# Mutating an antibody Fv against Microviridae VP5

The target, VP5 from Microviridae: MILNIYAIRDTKSGYMNPTFELNDAVAMRNFQYACQQTDSMLFACASDFELYQIGWYNTETGSIEDGIPHRFLCSGTDAVMAELNKKE

The starting Fv, with heavy and light chains each numbered sequentially: VH: EVKLVESEGGLVQPGSSMKFSCTASGFTLSDYFMAWVRQVPGKGLEWVANINLAGSSADYLDSLKSRFIISRDNAKNILYLQMSSLKSEDTATYYCAREGQVGSHEYWGQGTTLTVSS VL: DIVMTQSQKFMSTSVGDRVSVTCKASQNVKKQLAWYQQKPGQSPKALIYSASYRHSGVPDRFTGSGSGTDFTLTINNVQSEDLAYFCQQTRSTVWTFGGGTKLEIK

Computed backbone of the complex, before any changes:
């Protein structure tokens, strides 16, 4: 099976440690949650952070393929705004 | 069942504007990148644009970037393509598509035809 | 842009045959290549992603192979109707398509 490789980019310092997720919806939910932790840099400086898919991983062969260009899912600002809209 | 339905096409004159909509059902639109692909007579398939989950970022075919705008309304499960300053070379069948594995398009609408002719 | 070339625009074949549809990229696209089928009057249908992986519900008579610049879609047990096959590179935006290969089934 193929897993997607995601990373949060700090526009000031570079990419944070990658994660392996099944799909964009899971990666987005996890990023939104991280951006809502009010004692975190992701909350305080949300506009500095961006979520990308950077590749994929084949669990059957162990091969990793890079995704170039990296696929931009959303910004930390998008993630914070999406949570505010979900309060309906 | 995943379903994508484009709005009605038409015949317009050069220089006109037109907006297509694509209504999605059977899935949550905000979970996916969405795309427009057109089939130009004589040139085959041409990727037009895509838009990220939140609708905050879009990529375009360079030649269309100044005239075409992709957008989405996630609350209504609708994808849009706004086209302005239309030219005869924009004559094509336009497909709404769900974009999956980097550029891959697993689900397509039925297509809607735009004819730009004087 | 990366140009995708399908050098054979038409291929004659018979029901039950094995055919190979080829696609050449102007640049190395690694394994980031998709294949589509289009029947007359219908929208394209996704067959293969990442050069060799079948989409859900696609029969195993469709096999994708290749990497880099040279790719092949192999169709075993060809079935009736005129069908078109398109490749698409998924390495770099814009996701360019090949010009298509149409099977003429006799």
């Amino acid at each position: 099976m193929i897993l997607n490789i995601y990373a949060i980019r700090d526009t000031k310092s570079g990419y944070m440690n990658p994660t392996f997720e099944l799909n964009d919806a899971v990666a987005m939910r996890n990023f939104q949650y991280a951006c809502q932790q009010t004692d975190s840099m992701l909350f305080a400086c949300a506009s500095d952070f961006e979520l990308y898919q950077i590749g994929w991983y084949n669990t059957e062969t162990g091969s990793i393929e890079d995704g170039i260009p990296h696929r931009f899912l959303c910004s930390g600002t998008d993630a914070v705004m999406a949570e505010l809209n979900k309060k309906e | 069942e995943v379903k994508l339905v484009e709005s009605e096409g038409g015949l317009v004159q050069p220089g006109s504007s037109m907006k297509f909509s694509c209504t999605a059902s059977g899935f949550t639109l905000s979970d996916y990148f969405m795309a427009w692909v057109r089939q130009v007579p004589g040139k085959g398939l041409e990727w037009v644009a895509n838009i990220n989950l939140a609708g905050s970022s879009a990529d375009y075919l360079d030649s269309l970037k100044s005239r075409f705008i992709i957008s989405r309304d996630n609350a209504k499960n609708i994808l849009y393509l706004q086209m302005s300053s239309l030219k005869s070379e924009d004559t094509a069948t336009y497909y709404c598509a769900r974009e999956g594995q980097v550029g891959s398009h697993e689900y397509w609408g039925q297509g809607t035809t735009l004819t730009v002719s004087s | 842009d990366i140009v995708m070339t399908q050098s054979q625009k038409f291929m004659s074949t018979s029901v039950g045959d094995r055919v190979s549809v080829t696609c050449k990229a102007s640049q190395n696209v690694k394994k980031q290549l998709a294949w589509y089928q289009q029947k007359p009057g219908q929208s394209p249908k996704a067959l293969i992603y990442s050069a060799s992986y079948r989409h859900s519900g696609v029969p195993d008579r469709f096999t994708g192979s290749g990497s880099g610049t040279d790719f092949t879609l192999t169709i075993n047990n060809v079935q009736s109707e005129d069908l078109a096959y398109f490749c698409q590179q998924t390495r770099s935006t814009v996701w360019t398509f090949g010009g298509g290969t149409k099977l003429e089934i006799k």

Binding was never measured; every structure and outcome here is a computed prediction.

## Heavy Phe33 to Trp and light Tyr53 to Pro

Heavy Phe33, in CDR-H1, packed against target Arg71 and Leu73. Light Tyr53, in CDR-L2, lay against target Ile2 and hydrogen-bonded to Asn58. After their mutation to Trp and Pro, the binder was predicted to bind more loosely, and the starting design remained the current lead. The mutant had no reliable pose, and either mutation could have been responsible.

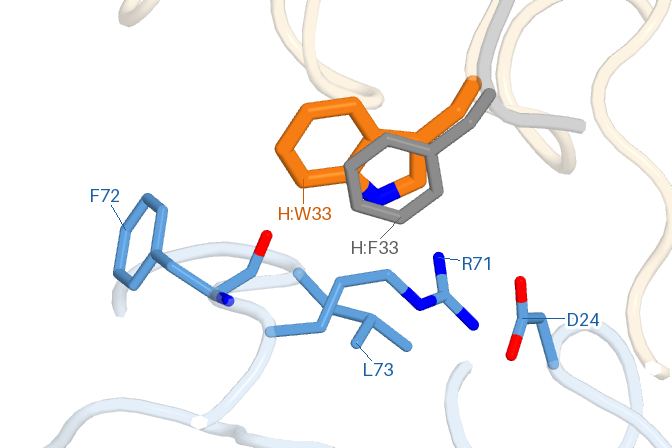
Heavy Phe33 to Trp near target Arg71 and Leu73, with the old side chain gray, the new one orange and target residues blue. Only one of the repeated predictions is pictured each time, with dashes for its possible hydrogen bonds; the text follows the consensus of the predictions, so the two can differ.

## Light Arg91 to Asn

Light Arg91, in CDR-L3, formed a salt bridge with target Asp66. The mutation to Asn compromised predicted affinity and was dropped. Its binding mode was uncertain, but a short, neutral amide presumably could not replace arginine's reach and charge.

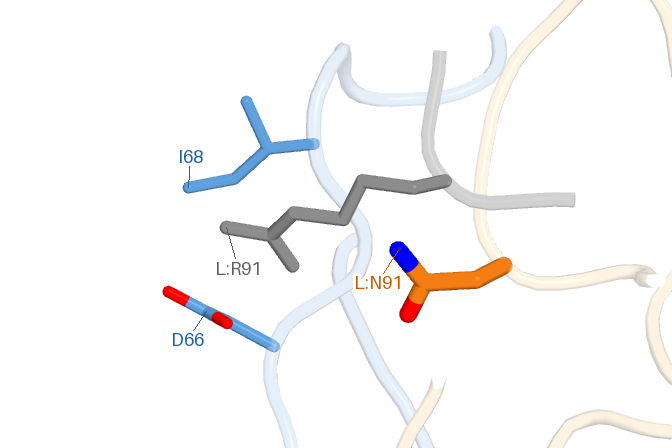
Light Arg91 to Asn, with target Asp66 and Ile68.

## Heavy Ala54 to Gly and Val102 to Gly

Heavy Ala54, in CDR-H2, rested on Asp78 in a target helix, and heavy Val102, in CDR-H3, on Trp56 in a target strand. Glycine at both positions favored binding in the model, and this mutant became the current lead.

The pose shifted. Heavy Gly54 only grazed target Leu73, Cys74 and Asp78, while heavy Gly102 made no lasting contact. Heavy Leu53 gained packing and a backbone-to-backbone hydrogen bond with target Leu73, and heavy Thr28 reached target Lys86, although light Tyr53 lost its bond to target Asn58. Removing bulk may have let CDR-H2 settle against the target strand, but neither glycine was tested alone.

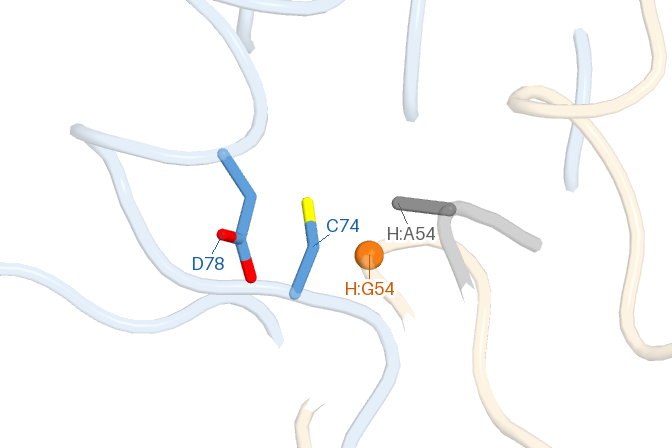
Heavy Ala54 to Gly, with target Cys74 and Asp78.

## Heavy Thr28 to Tyr, Asp31 to Ser and Gly54 to Arg

In CDR-H1, heavy Thr28 touched target Lys86 and heavy Asp31 touched target Ala25; heavy Gly54 sat lightly beside target Leu73, Cys74 and Asp78. With Tyr, Ser and Arg in their places, the binder was expected to bind far less tightly, so the current lead stood. No dependable pose emerged, and this mutant could not separate the three effects.

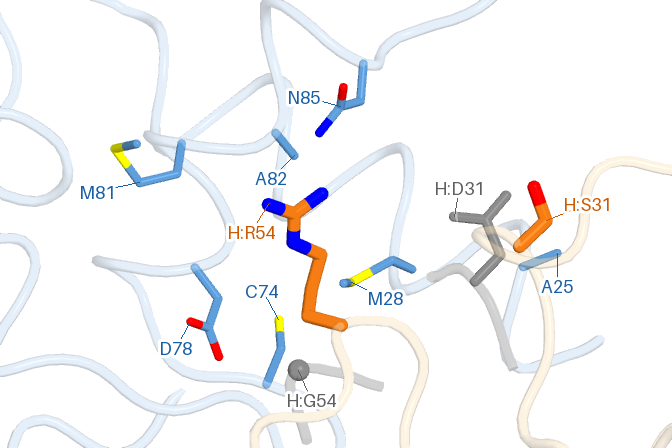
Heavy Gly54 to Arg and Asp31 to Ser, with target residues including Ala25, Met28 and Asp78.

## Heavy Gly54 to Arg

Here only heavy Gly54, at the edge of target Leu73, Cys74 and Asp78, was changed. After its mutation to Arg, the binder was predicted to bind much more loosely, and the mutant was discarded. The model could not place it with confidence. Pairing with target Asp78 might have looked attractive, but there was probably no room for so long a side chain. This mutation alone was enough to account for the preceding loss.

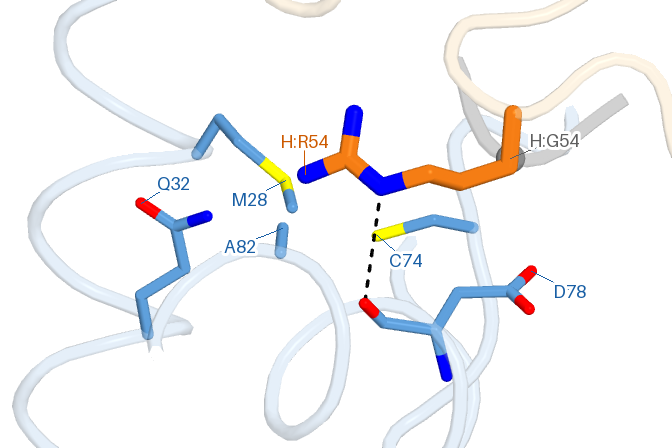
Heavy Gly54 to Arg, with target Met28, Cys74, Asp78 and Ala82.

## Heavy Phe33 to Arg

Heavy Phe33 still lay across target Arg71 and Leu73. The mutation to Arg severely compromised predicted affinity and was not kept. The pose was unresolved. Arginine plausibly suited neither neighbor, bringing like charge to target Arg71 and a polar group to the hydrophobic Leu73.

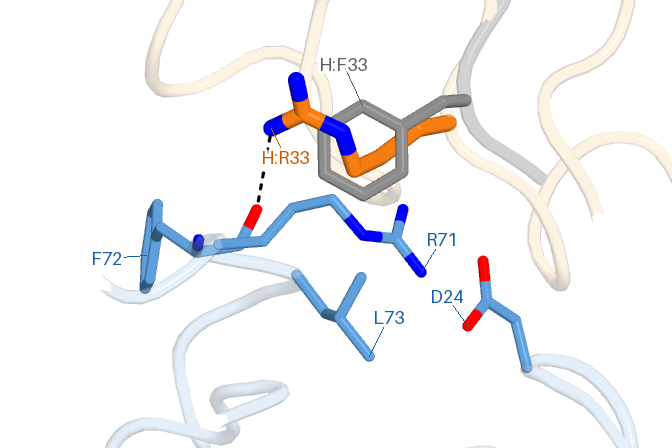
Heavy Phe33 to Arg, with target Asp24, Arg71 and Leu73.

## Heavy Thr28 to Pro, Ser57 to Gln and Gln101 to Asn

Heavy Thr28 packed against target Lys86 and heavy Ser57, in CDR-H2, against target Phe72, while heavy Gln101, in CDR-H3, had no consistent partner. Pro, Gln and Asn at these positions favored modelled binding, and all three passed into the current lead.

Heavy Pro28 and Gln57 kept their predecessors' partners, and heavy Asn101 brushed target Leu22 and Asn23. Proline may have stiffened CDR-H1, or glutamine covered more of the target's aromatic ring, but such similar contacts did not single out a cause.

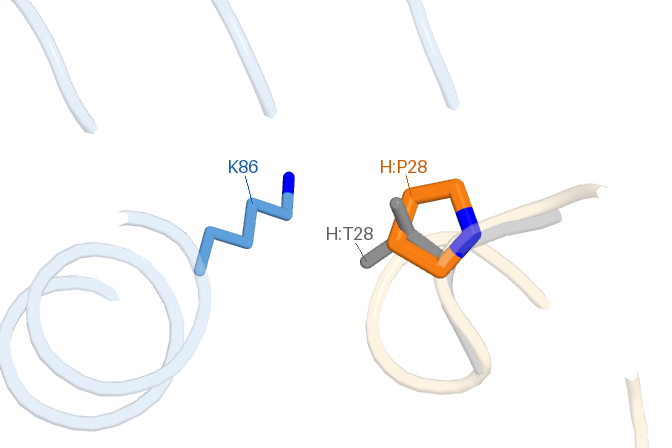
Heavy Thr28 to Pro, with target Lys86.

## Heavy Leu53 to Phe

Heavy Leu53 packed against target Met28 and Leu73, and its backbone hydrogen-bonded to that of Leu73. With Phe there, the binder was expected to bind much less tightly, and leucine stayed. No trustworthy pose was found. Although also hydrophobic, the larger, rigid ring may have pushed the two backbones apart.

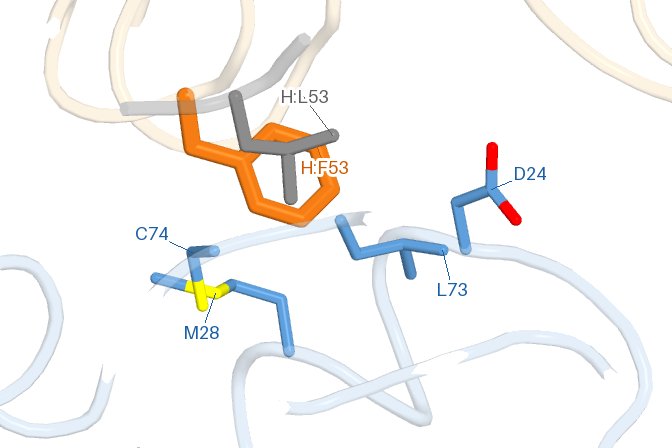
Heavy Leu53 to Phe, with target Asp24, Met28 and Leu73.

## Light Lys30 to Arg

Light Lys30, in CDR-L1, lay against target Glu65. After its mutation to Arg, the binder was predicted to bind about as before, and the current lead kept lysine. Arginine retained the packing and added a salt bridge to target Glu65, but heavy Asn52 lost its hydrogen bond to the backbone of target Phe72. The gain and loss may have canceled.

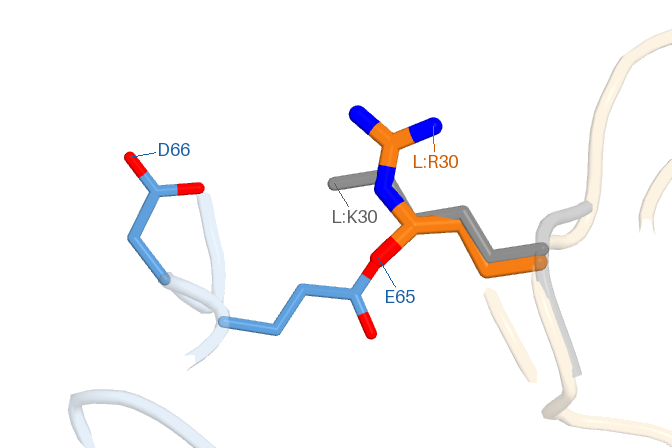
Light Lys30 to Arg, with target Glu65 and Asp66.

## Heavy Asn52 to Gln and Gly54 to Asn

Heavy Asn52, in CDR-H2, hydrogen-bonded to the backbone of target Phe72 and Leu73 and packed against Leu73, which heavy Gly54 also skimmed. The mutations to Gln and Asn greatly compromised predicted affinity and were set aside. The mutant could not be positioned reliably. A longer amide at heavy 52 might have overshot its backbone partners, or a side chain at heavy 54 might have crowded the target.

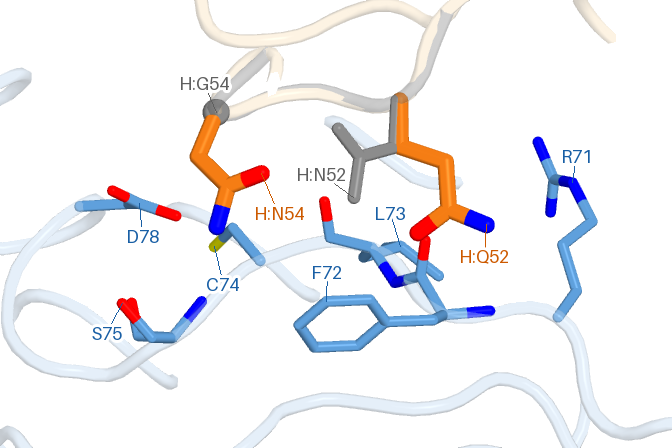
Heavy Asn52 to Gln and Gly54 to Asn, laid onto the earlier design's pose, with target Phe72, Leu73 and Asp78.

## Heavy Asn52 to Tyr, light Tyr53 to Gly and light Arg91 to Tyr

Heavy Asn52 held the backbone of target Phe72 and Leu73. Light Tyr53 covered target Met1 and Ile2 and hydrogen-bonded to Glu60, while light Arg91 engaged target Asp66 through a salt bridge and a hydrogen bond to its backbone. Tyr, Gly and Tyr at these sites strongly disfavored predicted binding, leaving the current lead unchanged. The pose was indeterminate, and with separate anchors altered together, no one mutation could be blamed.

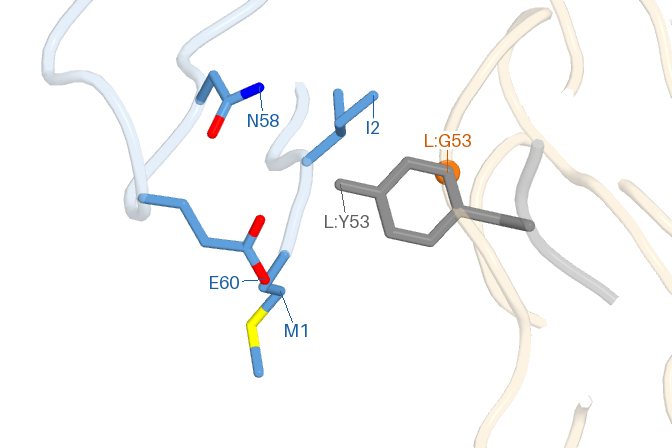
Light Tyr53 to Gly, with target Met1, Ile2, Asn58 and Glu60.

## Light Gln32 to Arg

Light Gln32, in CDR-L1, packed against target Trp56. With Arg there, the binder was expected to bind more tightly, and the mutant became the current lead. Arginine stayed on target Trp56 and also reached Glu65, adding packing and a salt bridge. Its length and charge apparently let it serve an aromatic and an acidic neighbor at once.

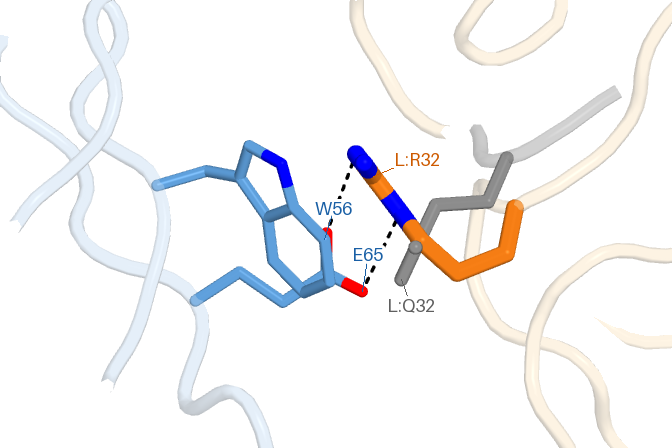
Light Gln32 to Arg, with target Trp56 and Glu65.

## Heavy Phe33 to Trp

Heavy Phe33, still bridging target Arg71 and Leu73, was now mutated to Trp on its own. After this change, the binder was predicted to bind more loosely, so phenylalanine remained. Tryptophan kept target Arg71 but lost Leu73. Together with the arginine mutant, this suggested that the site needed a hydrophobic side chain of about phenylalanine's size and shape.

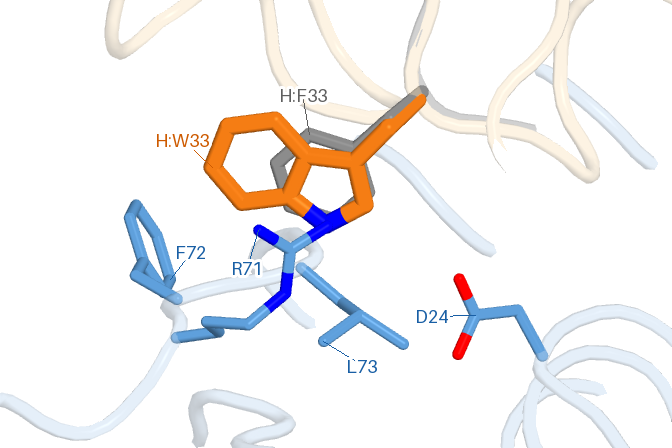
Heavy Phe33 to Trp, with target Arg71, Phe72 and Leu73.

## Heavy Gly103 to Pro

Heavy Gly103, in CDR-H3, had no stable contact with the target. The mutation to Pro greatly boosted predicted affinity and was carried into the current lead.

Proline itself only brushed target Trp56 and Arg71, but heavy Asn101 gained a hydrogen bond to target Asn4. Meanwhile, light Arg32 lost its packing on target Glu65, light Tyr53 its bond to target Glu60, and light Arg91 its salt bridge to target Asp66. The contacts alone did not explain so large a gain; proline may have held CDR-H3 in a favorable shape.

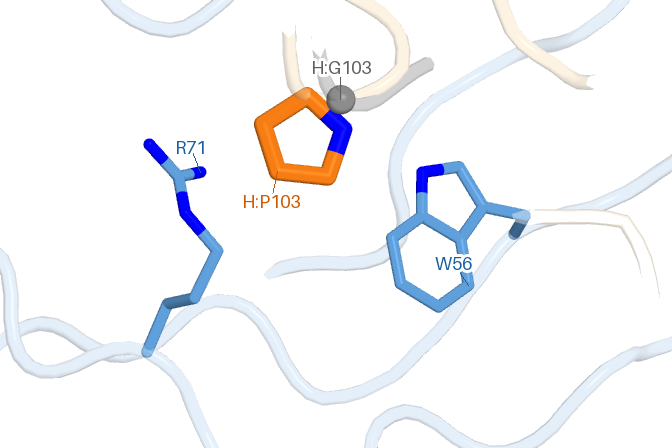
Heavy Gly103 to Pro, with target Trp56 and Arg71.

## Heavy Ser30 to Val and light Arg32 to Ile

Heavy Ser30, in CDR-H1, lightly touched target Met28, Ala82 and Lys86. Light Arg32 lay on target Trp56 and paired with Glu65. Val and Ile at these positions strongly disfavored modelled binding and were not adopted.

Valine packed against target Ala82, and isoleucine kept target Trp56 without the salt bridge. Heavy Pro28 and Asp31 lost their packing and salt bridge, respectively, with target Lys86, and heavy Asn101 let go of target Asn4. Hydrophobic contact seemed a poor trade for these interactions, though each mutation's share was unknown.

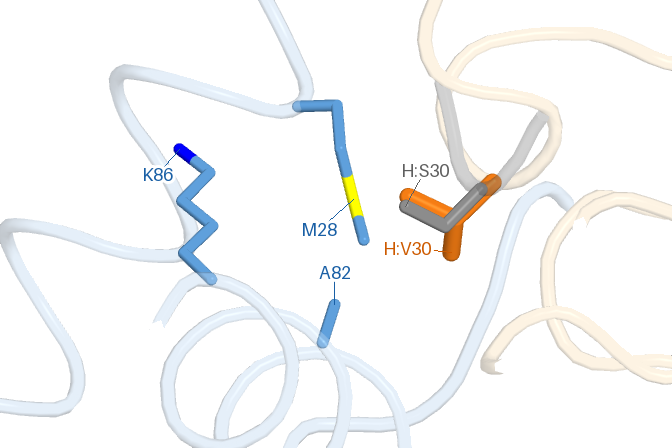
Heavy Ser30 to Val, with target Met28, Ala82 and Lys86.

## Heavy Gly102 to Phe and light Arg91 to Phe

Heavy Gly102 grazed target Trp56, and light Arg91 hydrogen-bonded to the backbone of target Ile68. With Phe at both, the binder was expected to bind far less tightly, and the current lead was retained.

The heavy ring packed against target Trp56 and the light ring against target Pro69, but the pose moved. New contacts joined heavy Leu53 to target Asp24, heavy Ser56 to target Asp78 and light Arg32 to the target Asp66 backbone. However, heavy Pro28 and Asp31 left target Lys86, and heavy Asn52 released the target Phe72 backbone. One or both rings may have levered the Fv out of its better fit.

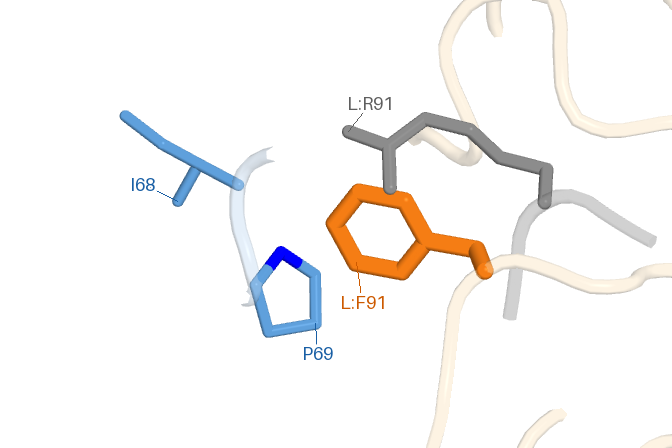
Light Arg91 to Phe, with target Ile68 and Pro69.

## Light Arg32 to Tyr

Light Arg32 packed against target Trp56 and formed a salt bridge with Glu65. After its mutation to Tyr, the binder was predicted to bind much more loosely, and arginine was kept.

Tyrosine packed against both residues and hydrogen-bonded to target Glu65, and heavy Asp31 gained target Met28. Yet light Lys30 lost its salt bridge to target Asp66, and light Arg91 its bond to the target Ile68 backbone. Since arginine also outperformed glutamine, positive charge probably mattered here.

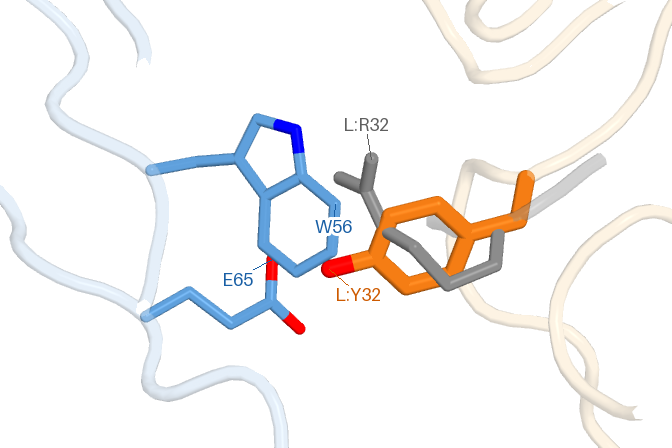
Light Arg32 to Tyr, with target Trp56 and Glu65.

## The resulting design

The best design overall was the heavy Gly103 to Pro mutant: VH: EVKLVESEGGLVQPGSSMKFSCTASGFPLSDYFMAWVRQVPGKGLEWVANINLGGSQADYLDSLKSRFIISRDNAKNILYLQMSSLKSEDTATYYCAREGNGPSHEYWGQGTTLTVSS VL: DIVMTQSQKFMSTSVGDRVSVTCKASQNVKKRLAWYQQKPGQSPKALIYSASYRHSGVPDRFTGSGSGTDFTLTINNVQSEDLAYFCQQTRSTVWTFGGGTKLEIK

It carried heavy Pro28, Gly54, Gln57, Asn101, Gly102 and Pro103, plus light Arg32. Its interface was modelled with confidence, and it was predicted to bind far more tightly than the starting Fv.

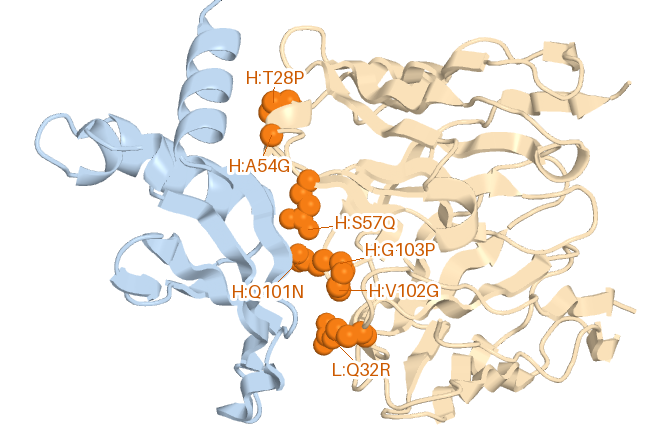
The whole final complex, with the target pale blue, the binder pale orange and side chains that differ from the start as orange spheres.

## What VP5 wants from a binder

The predictions favored a close fit along the target strand from Arg71 to Leu73: a modest aromatic ring at heavy Phe33, a short amide bonding to the backbone at heavy Asn52, and an aliphatic side chain between target Met28 and Leu73 at heavy Leu53. Larger residues fared worse at heavy 33 and 53, and heavy 54 appeared best left as glycine.

Near target Trp56, Glu65 and Asp66, the predictions favored long, positive side chains: Arg at light 32, Lys or Arg at light 30, and Arg at light 91. In CDR-H3, proline at heavy 103 was strongly favored, alongside heavy Asn101 bonding to target Asn4 and the Leu22 backbone. At the margins, heavy Pro28 and Asp31 held target Lys86, and light Tyr53 covered target Met1 and Ile2, though their individual contributions were never isolated.

The changes to avoid, on these predictions, were added bulk at heavy 53 and 54, positive charge at heavy 33, and neutral replacements for light Arg32 or Arg91. Extra packing did not compensate when the surrounding salt bridges and backbone hydrogen bonds were lost.